User: The target is a PemK/MazF family toxin from an Acinetobacter type II toxin-antitoxin system, and the binder is a nanobody.

Target: MPVHAQPSPNTVLMCDFNGYIDPEINKKRPVVIVSRHPHNRRLVTIVPLSTTQPTILSDYHHEIISPLNHTQCWAKCDLIYTISIDRLDRCKVIENGEKQWTAKLSLNEDDYNKIRQSVAKYLGMKL

Starting design: EVQLVESGGGVVQPGGSLRLSCVASRINFGRNGFAWYRQTPGNQRDWLATILTSSSAEYADSVKGRFTVSRDNAKNTVYLQMNSLRPEDTALYYCRDQYGGYWGQGTLVTVSS

Backbone model:
Amino acid sequence: MPVHAQPSPNTVLMCDFNGYIDPEINKKRPVVIVSRHPHNRRLVTIVPLSTTQPTILSDYHHEIISPLNHTQCWAKCDLIYTISIDRLDRCKVIENGEKQWTAKLSLNEDDYNKIRQSVAKYLGMKL
Amino acid sequence: EVQLVESGGGVVQPGGSLRLSCVASRINFGRNGFAWYRQTPGNQRDWLATILTSSSAEYADSVKGRFTVSRDNAKNTVYLQMNSLRPEDTALYYCRDQYGGYWGQGTLVTVSS
């Protein structure tokens, strides 16, 4: 079910990266919204979340507990994408043993802030 | 390959405490997160707690304030400290590594008056 409007920062959604070229992401992955496009309401900038442990753990990998299923995952803050909201769909979560679809997931504030700082640092911005 | 062995289960009265242990082998323990689950007969495994490599942890609402997950990297061991136990905490308790998704055999906790 596609999202109806430009999602807020710190929203976690499922993104379909179909059509991107390896080694870009080219499958479905959860993402966190880190920025809204100020003029084009159909664009957002995202960072992907991955359950695949990085072979070489780097300072742009931020370890979090996934809000989808409470497992270890990483925000890959070097993989910064600006995408159409048409790529975005609700996440499946398990609540009280039952599967639900939601567009209202977010990261805790500390994790979200660290992700934003890591993106800025990766882009060469001084803190 | 990866082997997870839970221990520390047993019979305890309501209000009591138990500490469960999960010893992991053949795994890069320091780079792996771990989680505790529990299961009653005929039901799916319920998530209880996750601990990251940083020792940062999250808990299911049903156990917040009563259960504490911890890790000792030198002993390749994850712990679940369970306090203020209730009859509804009676279950088979499992640890799970987050990298490979392997499960232990479980350790039984019975809380009865």

How does the binder sit?

Expert: Every structure and binding outcome here is a computed prediction, not a measurement. Numbering runs sequentially along each chain, with no antibody scheme. CDR1 reaches target Q53 and Q72, CDR2 lies over the E63–I65 strand, and CDR3 meets Q53, T71 and Q72. Framework residue W47 rests against target H70.

User: Binder L52 packs against target E63, I64, I65 and Q72, while binder N32 and R96 graze Q72 and T71, respectively. Does binding survive N32M/L52D/R96K intact?

Expert: No, predicted binding weakens sharply, with no reliable pose. Aspartate puts a negative charge beside target E63 and two isoleucines, a plausible cause, though the three substitutions cannot be separated.

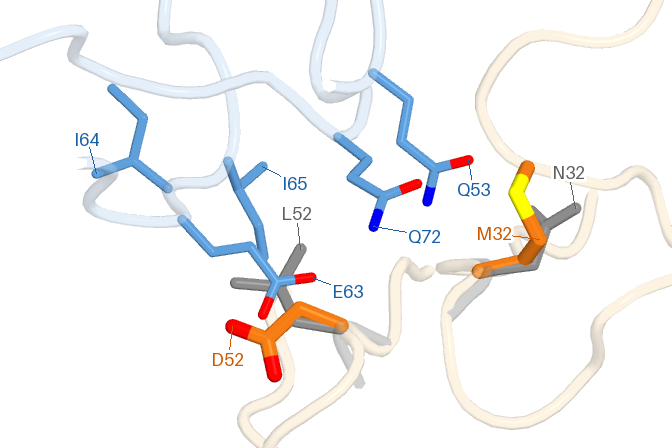
L52D and N32M near target E63–I65, Q53 and Q72, overlaid on the parent's pose, with old side chains gray, new ones orange and target residues blue. These views use one predicted model apiece and draw its polar contacts as dashes; the text goes by what most predictions agree on, which may be fewer bonds.

User: Binder E58, in CDR2, leans on target I65. Does E58I reduce affinity?

Expert: Yes, predicted affinity drops greatly, and the binder finds no convincing placement. Despite the hydrophobic neighbor, a short, branched side chain may be a poor replacement for a flexible one with a polar tip.

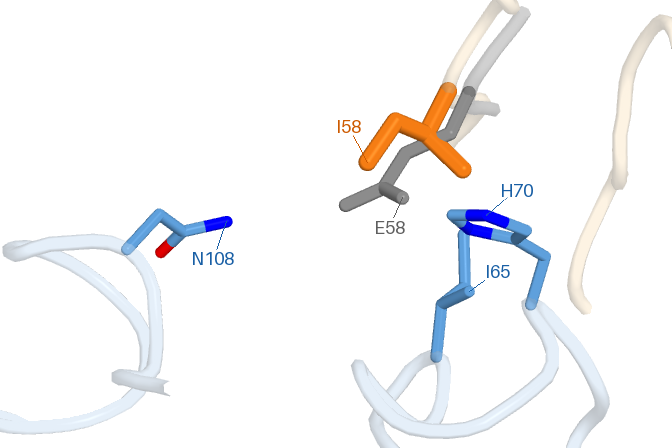
E58I with target I65, H70 and N108.

User: Binder Y99 lies against target Q53, N32 brushes Q72, and S56 brushes I65. Is N32Q/S56W/Y99F a better binder than the parent?

Expert: No, it is predicted to be much poorer. Binder Q32 still brushes Q72, W56 finds no lasting partner, and F99 leaves Q53 for a light touch on T51. New hydrogen bonds form elsewhere, but binder T53 and Q98 lose packing on E63 and T71, suggesting a less snug fit.

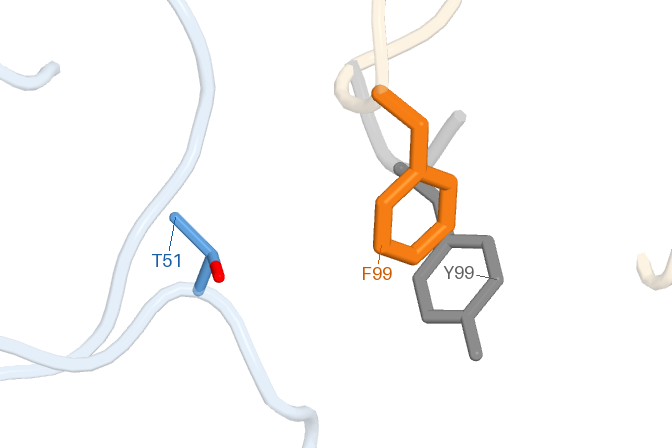
Y99F near target T51, with the parent overlaid on the new pose.

User: Back at binder E58 and its contact with target I65, what does E58L predict for engagement?

Expert: Probably weaker engagement. Leucine keeps the I65 contact, so packing alone does not explain the loss. As with isoleucine, the missing polar tip may matter.

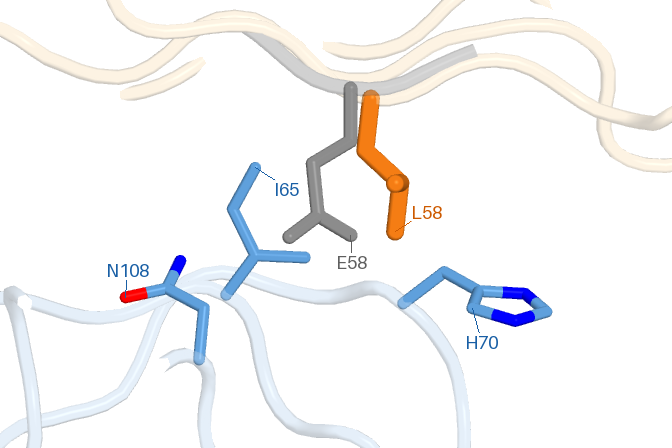
E58L with target I65, H70 and N108.

User: Binder T50 touches target I65 and hydrogen-bonds to the H70 backbone. How does binding shift with T50F?

Expert: It shifts far downward in the prediction, leaving no dependable pose. Phenylalanine lacks the hydroxyl for that bond and is probably too bulky here.

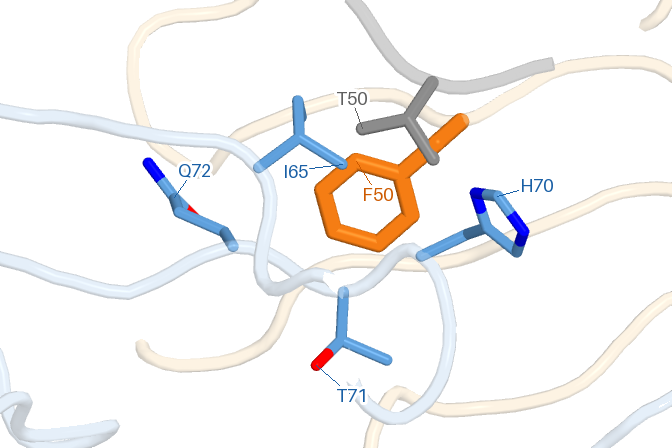
T50F with target I65 and H70–Q72.

User: The backbone of binder G33, in CDR1, hydrogen-bonds to target Q72. Does binding survive G33T?

Expert: No, it is expected to weaken severely, and no clear pose emerges. Glycine likely allows a close approach that a side chain obstructs.

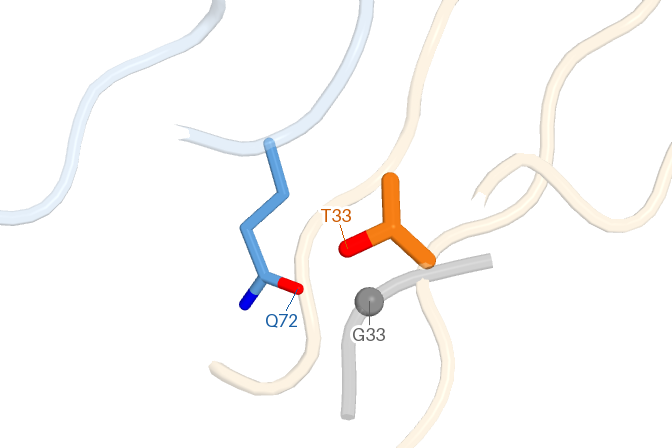
G33T beside target Q72.

User: Binder R31 packs and bonds with target Q53, T50 bridges I65 and H70, and L52 covers E63–I65 and Q72. Does R31M/T50P/L52I reduce affinity?

Expert: Yes, greatly, by prediction, with no trustworthy pose. Proline removes the hydroxyl at 50 and constrains the backbone, but the other substitutions could also contribute.

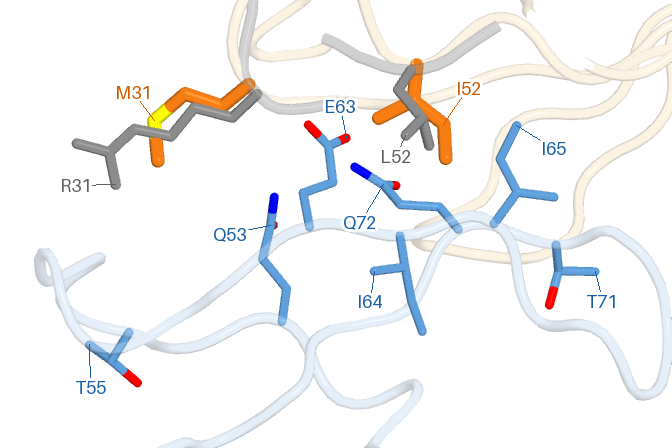
L52I and R31M near target Q53, E63–I65 and Q72, overlaid on the parent's pose.

User: With binder R31 on target Q53, T50 on I65 and H70, and S54 just reaching E63, does R31Q/T50Y/S54R beat the parent?

Expert: No, it is modelled as far poorer and has no settled placement. Tyrosine may crowd position 50 as phenylalanine seems to, though it is not tested alone.

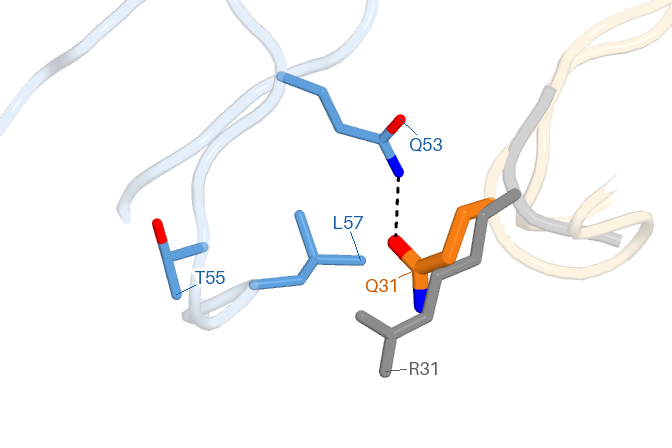
R31Q with target Q53, T55 and L57.

User: Binder T53 packs against target E63 and hydrogen-bonds to it through both backbone and side chain. What should T53P do to engagement?

Expert: Probably strengthen it, and this variant becomes the parent. Proline keeps the packing but gives up both bonds. Binder Q98 trades packing on Q72 for a backbone-to-backbone bond there and a bond to the H70 backbone, while Y99 gains contact with W74. A stiffer CDR2 may seat CDR3 better.

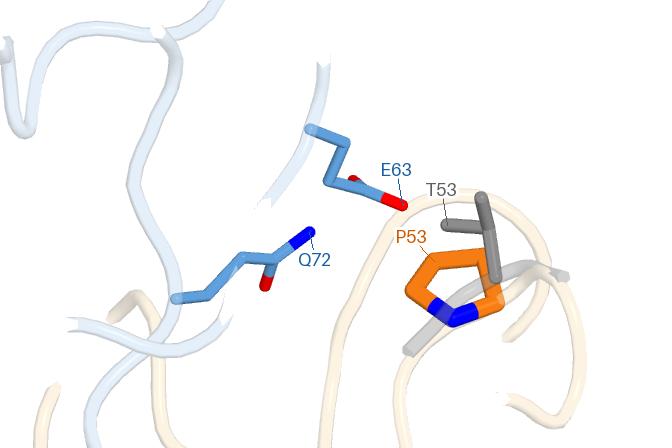
T53P with target E63 and Q72.

User: Now binder L52 covers target E63–I65 and Q72, P53 rests on E63, and Y99 on Q53 and W74. Which way does L52I/P53V/Y99G shift binding?

Expert: Downward, the model predicts. Binder I52 keeps the same partners and V53 adds a backbone bond to E63, but G99 loses touch with the target. Binder Q98 also loses its newly gained bonds. Removing the aromatic ring is a plausible, unisolated cause.

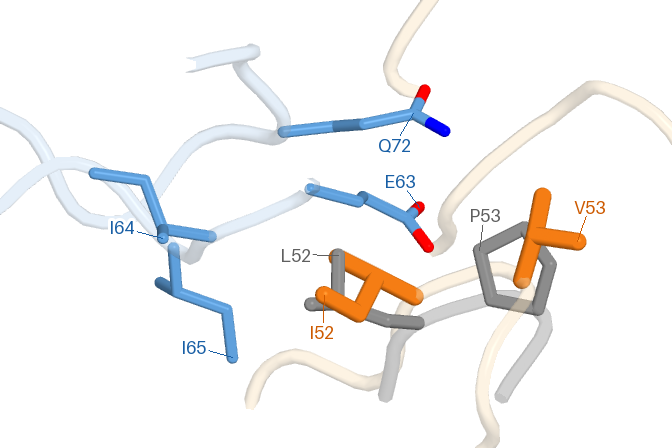
L52I and P53V with target E63–I65 and Q72.

User: Binder P53 rests on target E63, S55 has no regular partner, and E58 touches I65 close to D111. Does binding survive P53T/S55G/E58Q?

Expert: Yes, and it is predicted to improve, making this the parent. The restored T53 regains both bonds to E63, G55 stays free, and Q58 keeps the I65 contact. Glutamine retains glutamate's reach and polarity without a negative charge near D111. That may help, but the gain belongs to the set.

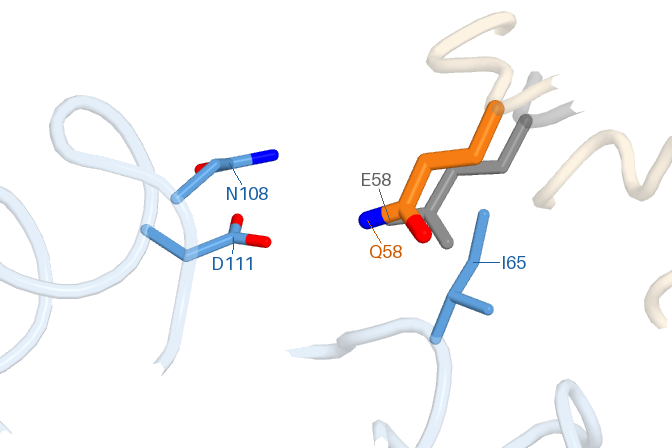
E58Q with target I65, N108 and D111.

User: In this parent, binder N32 hydrogen-bonds to target Q53. Does N32Y reduce affinity?

Expert: Yes, computed affinity falls steeply. Tyrosine holds no stable contact, and neighboring R31 loses its bonds to target Q53 and P54. The larger residue probably displaces CDR1, and new contacts elsewhere do not compensate.

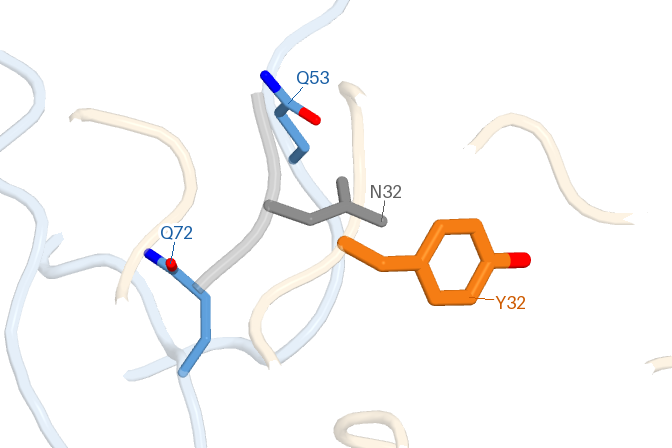
N32Y with target Q53 and Q72.

User: Binder T53 bonds to target E63, Q98 bonds to the H70 and Q72 backbones and touches T71, and Y99 meets Q53 and W74. Is T53W/Q98L/Y99I better than the parent?

Expert: No, it is predicted to be much poorer. Binder W53 only skims E63, L98 packs on T71 and Q72 without hydrogen bonds, and I99 keeps only W74. Binder R31 again loses its bonds to Q53 and P54. Hydrophobic bulk seems a poor exchange for this polar network.

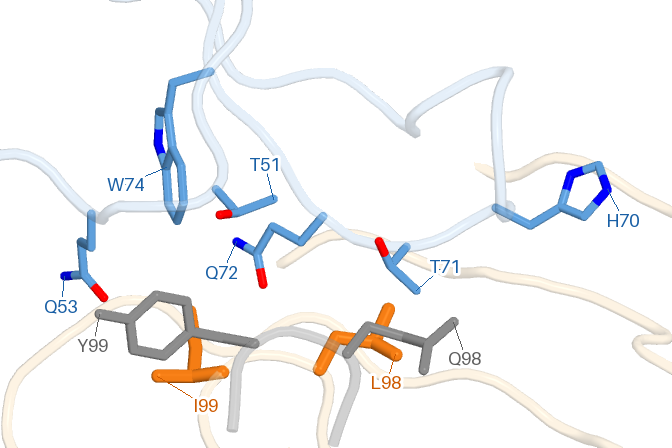
Q98L and Y99I with target Q53, H70–Q72 and W74.

User: Binder S56 only brushes target I65. What is expected of S56T?

Expert: Probably weaker engagement. Threonine touches I65 just as lightly, so the contacts do not explain the decline.

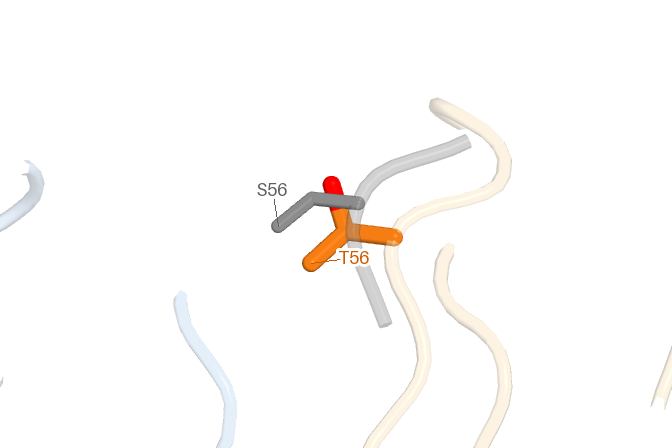
S56T, with no target residue close enough to be drawn.

User: Binder G33 still bonds to target Q72 through its backbone. How does G33F shift binding?

Expert: Far downward in the model, without a credible pose. Together with the threonine result, this suggests little room for a side chain.

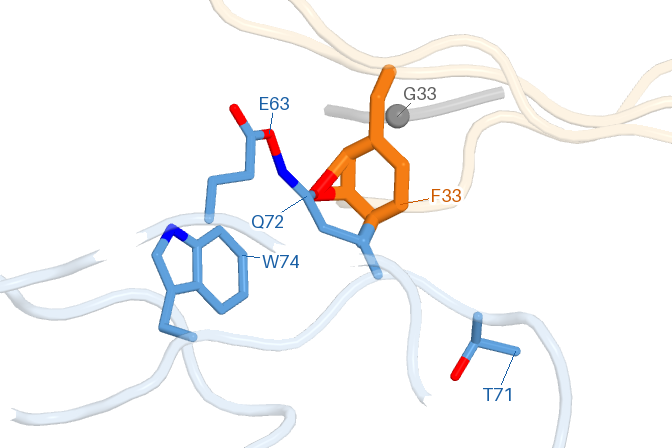
G33F with target E63, T71, Q72 and W74.

User: Binder Q58 lies against target I65. Does binding survive Q58A intact?

Expert: No, predicted binding weakens greatly. Alanine still touches I65, but across the interface binder R31 loses packing and a bond with Q53, plus its bond to Q72. The long polar side chain may steady the whole pose, so merely removing the charge at 58 appears insufficient.

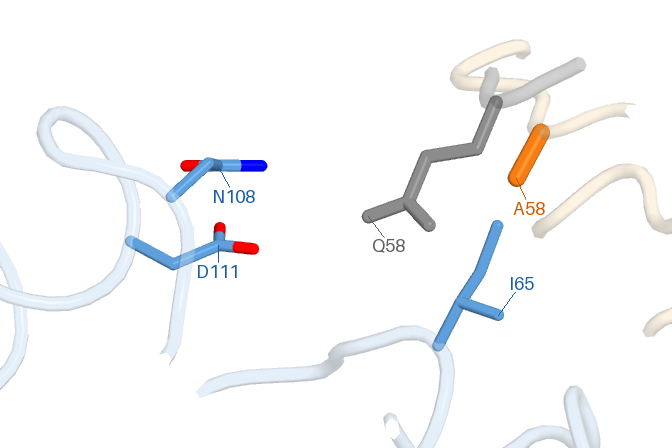
Q58A with target I65, N108 and D111.

User: Which design is best overall?

Expert: The P53T/S55G/E58Q variant. Position 53 is back to threonine, so it differs from the start only by S55G/E58Q. Its modelled interface is confident, and its predicted binding is far better than the start's.

Final design: EVQLVESGGGVVQPGGSLRLSCVASRINFGRNGFAWYRQTPGNQRDWLATILTSGSAQYADSVKGRFTVSRDNAKNTVYLQMNSLRPEDTALYYCRDQYGGYWGQGTLVTVSS

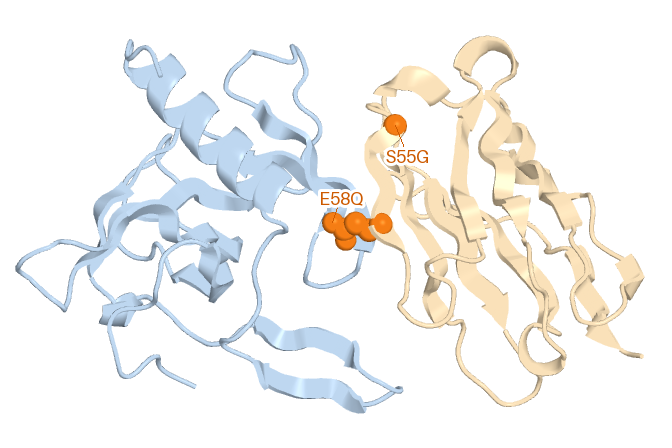
The final complex, with the target pale blue, the binder pale orange and side chains that differ from the start as orange spheres.

User: What does this target want from a binder?

Expert: The predictions favor a close fit over target E63–I65 and H70–Q72, with hydrogen bonds extending to Q53. In the binder, that means glycine at 33, asparagine at 32, and small, hydroxyl-bearing T50 against I65 and the H70 backbone. Position 53 accepts threonine or proline beside E63. At 58, between I65 and acidic D111, long, neutral, polar glutamine looks best suited.

Binder R31, L52, Q98 and Y99 also carry the interface, supplying bonds to target Q53, hydrophobic packing on E63–I65, bonds to the H70 and Q72 backbones, and a ring against W74, respectively. They change only in combinations, so their individual requirements are less certain.

The predictions disfavor aromatic bulk at binder 32, 33 and 50, even threonine at 33 or 56, and isoleucine, leucine or alanine at 58.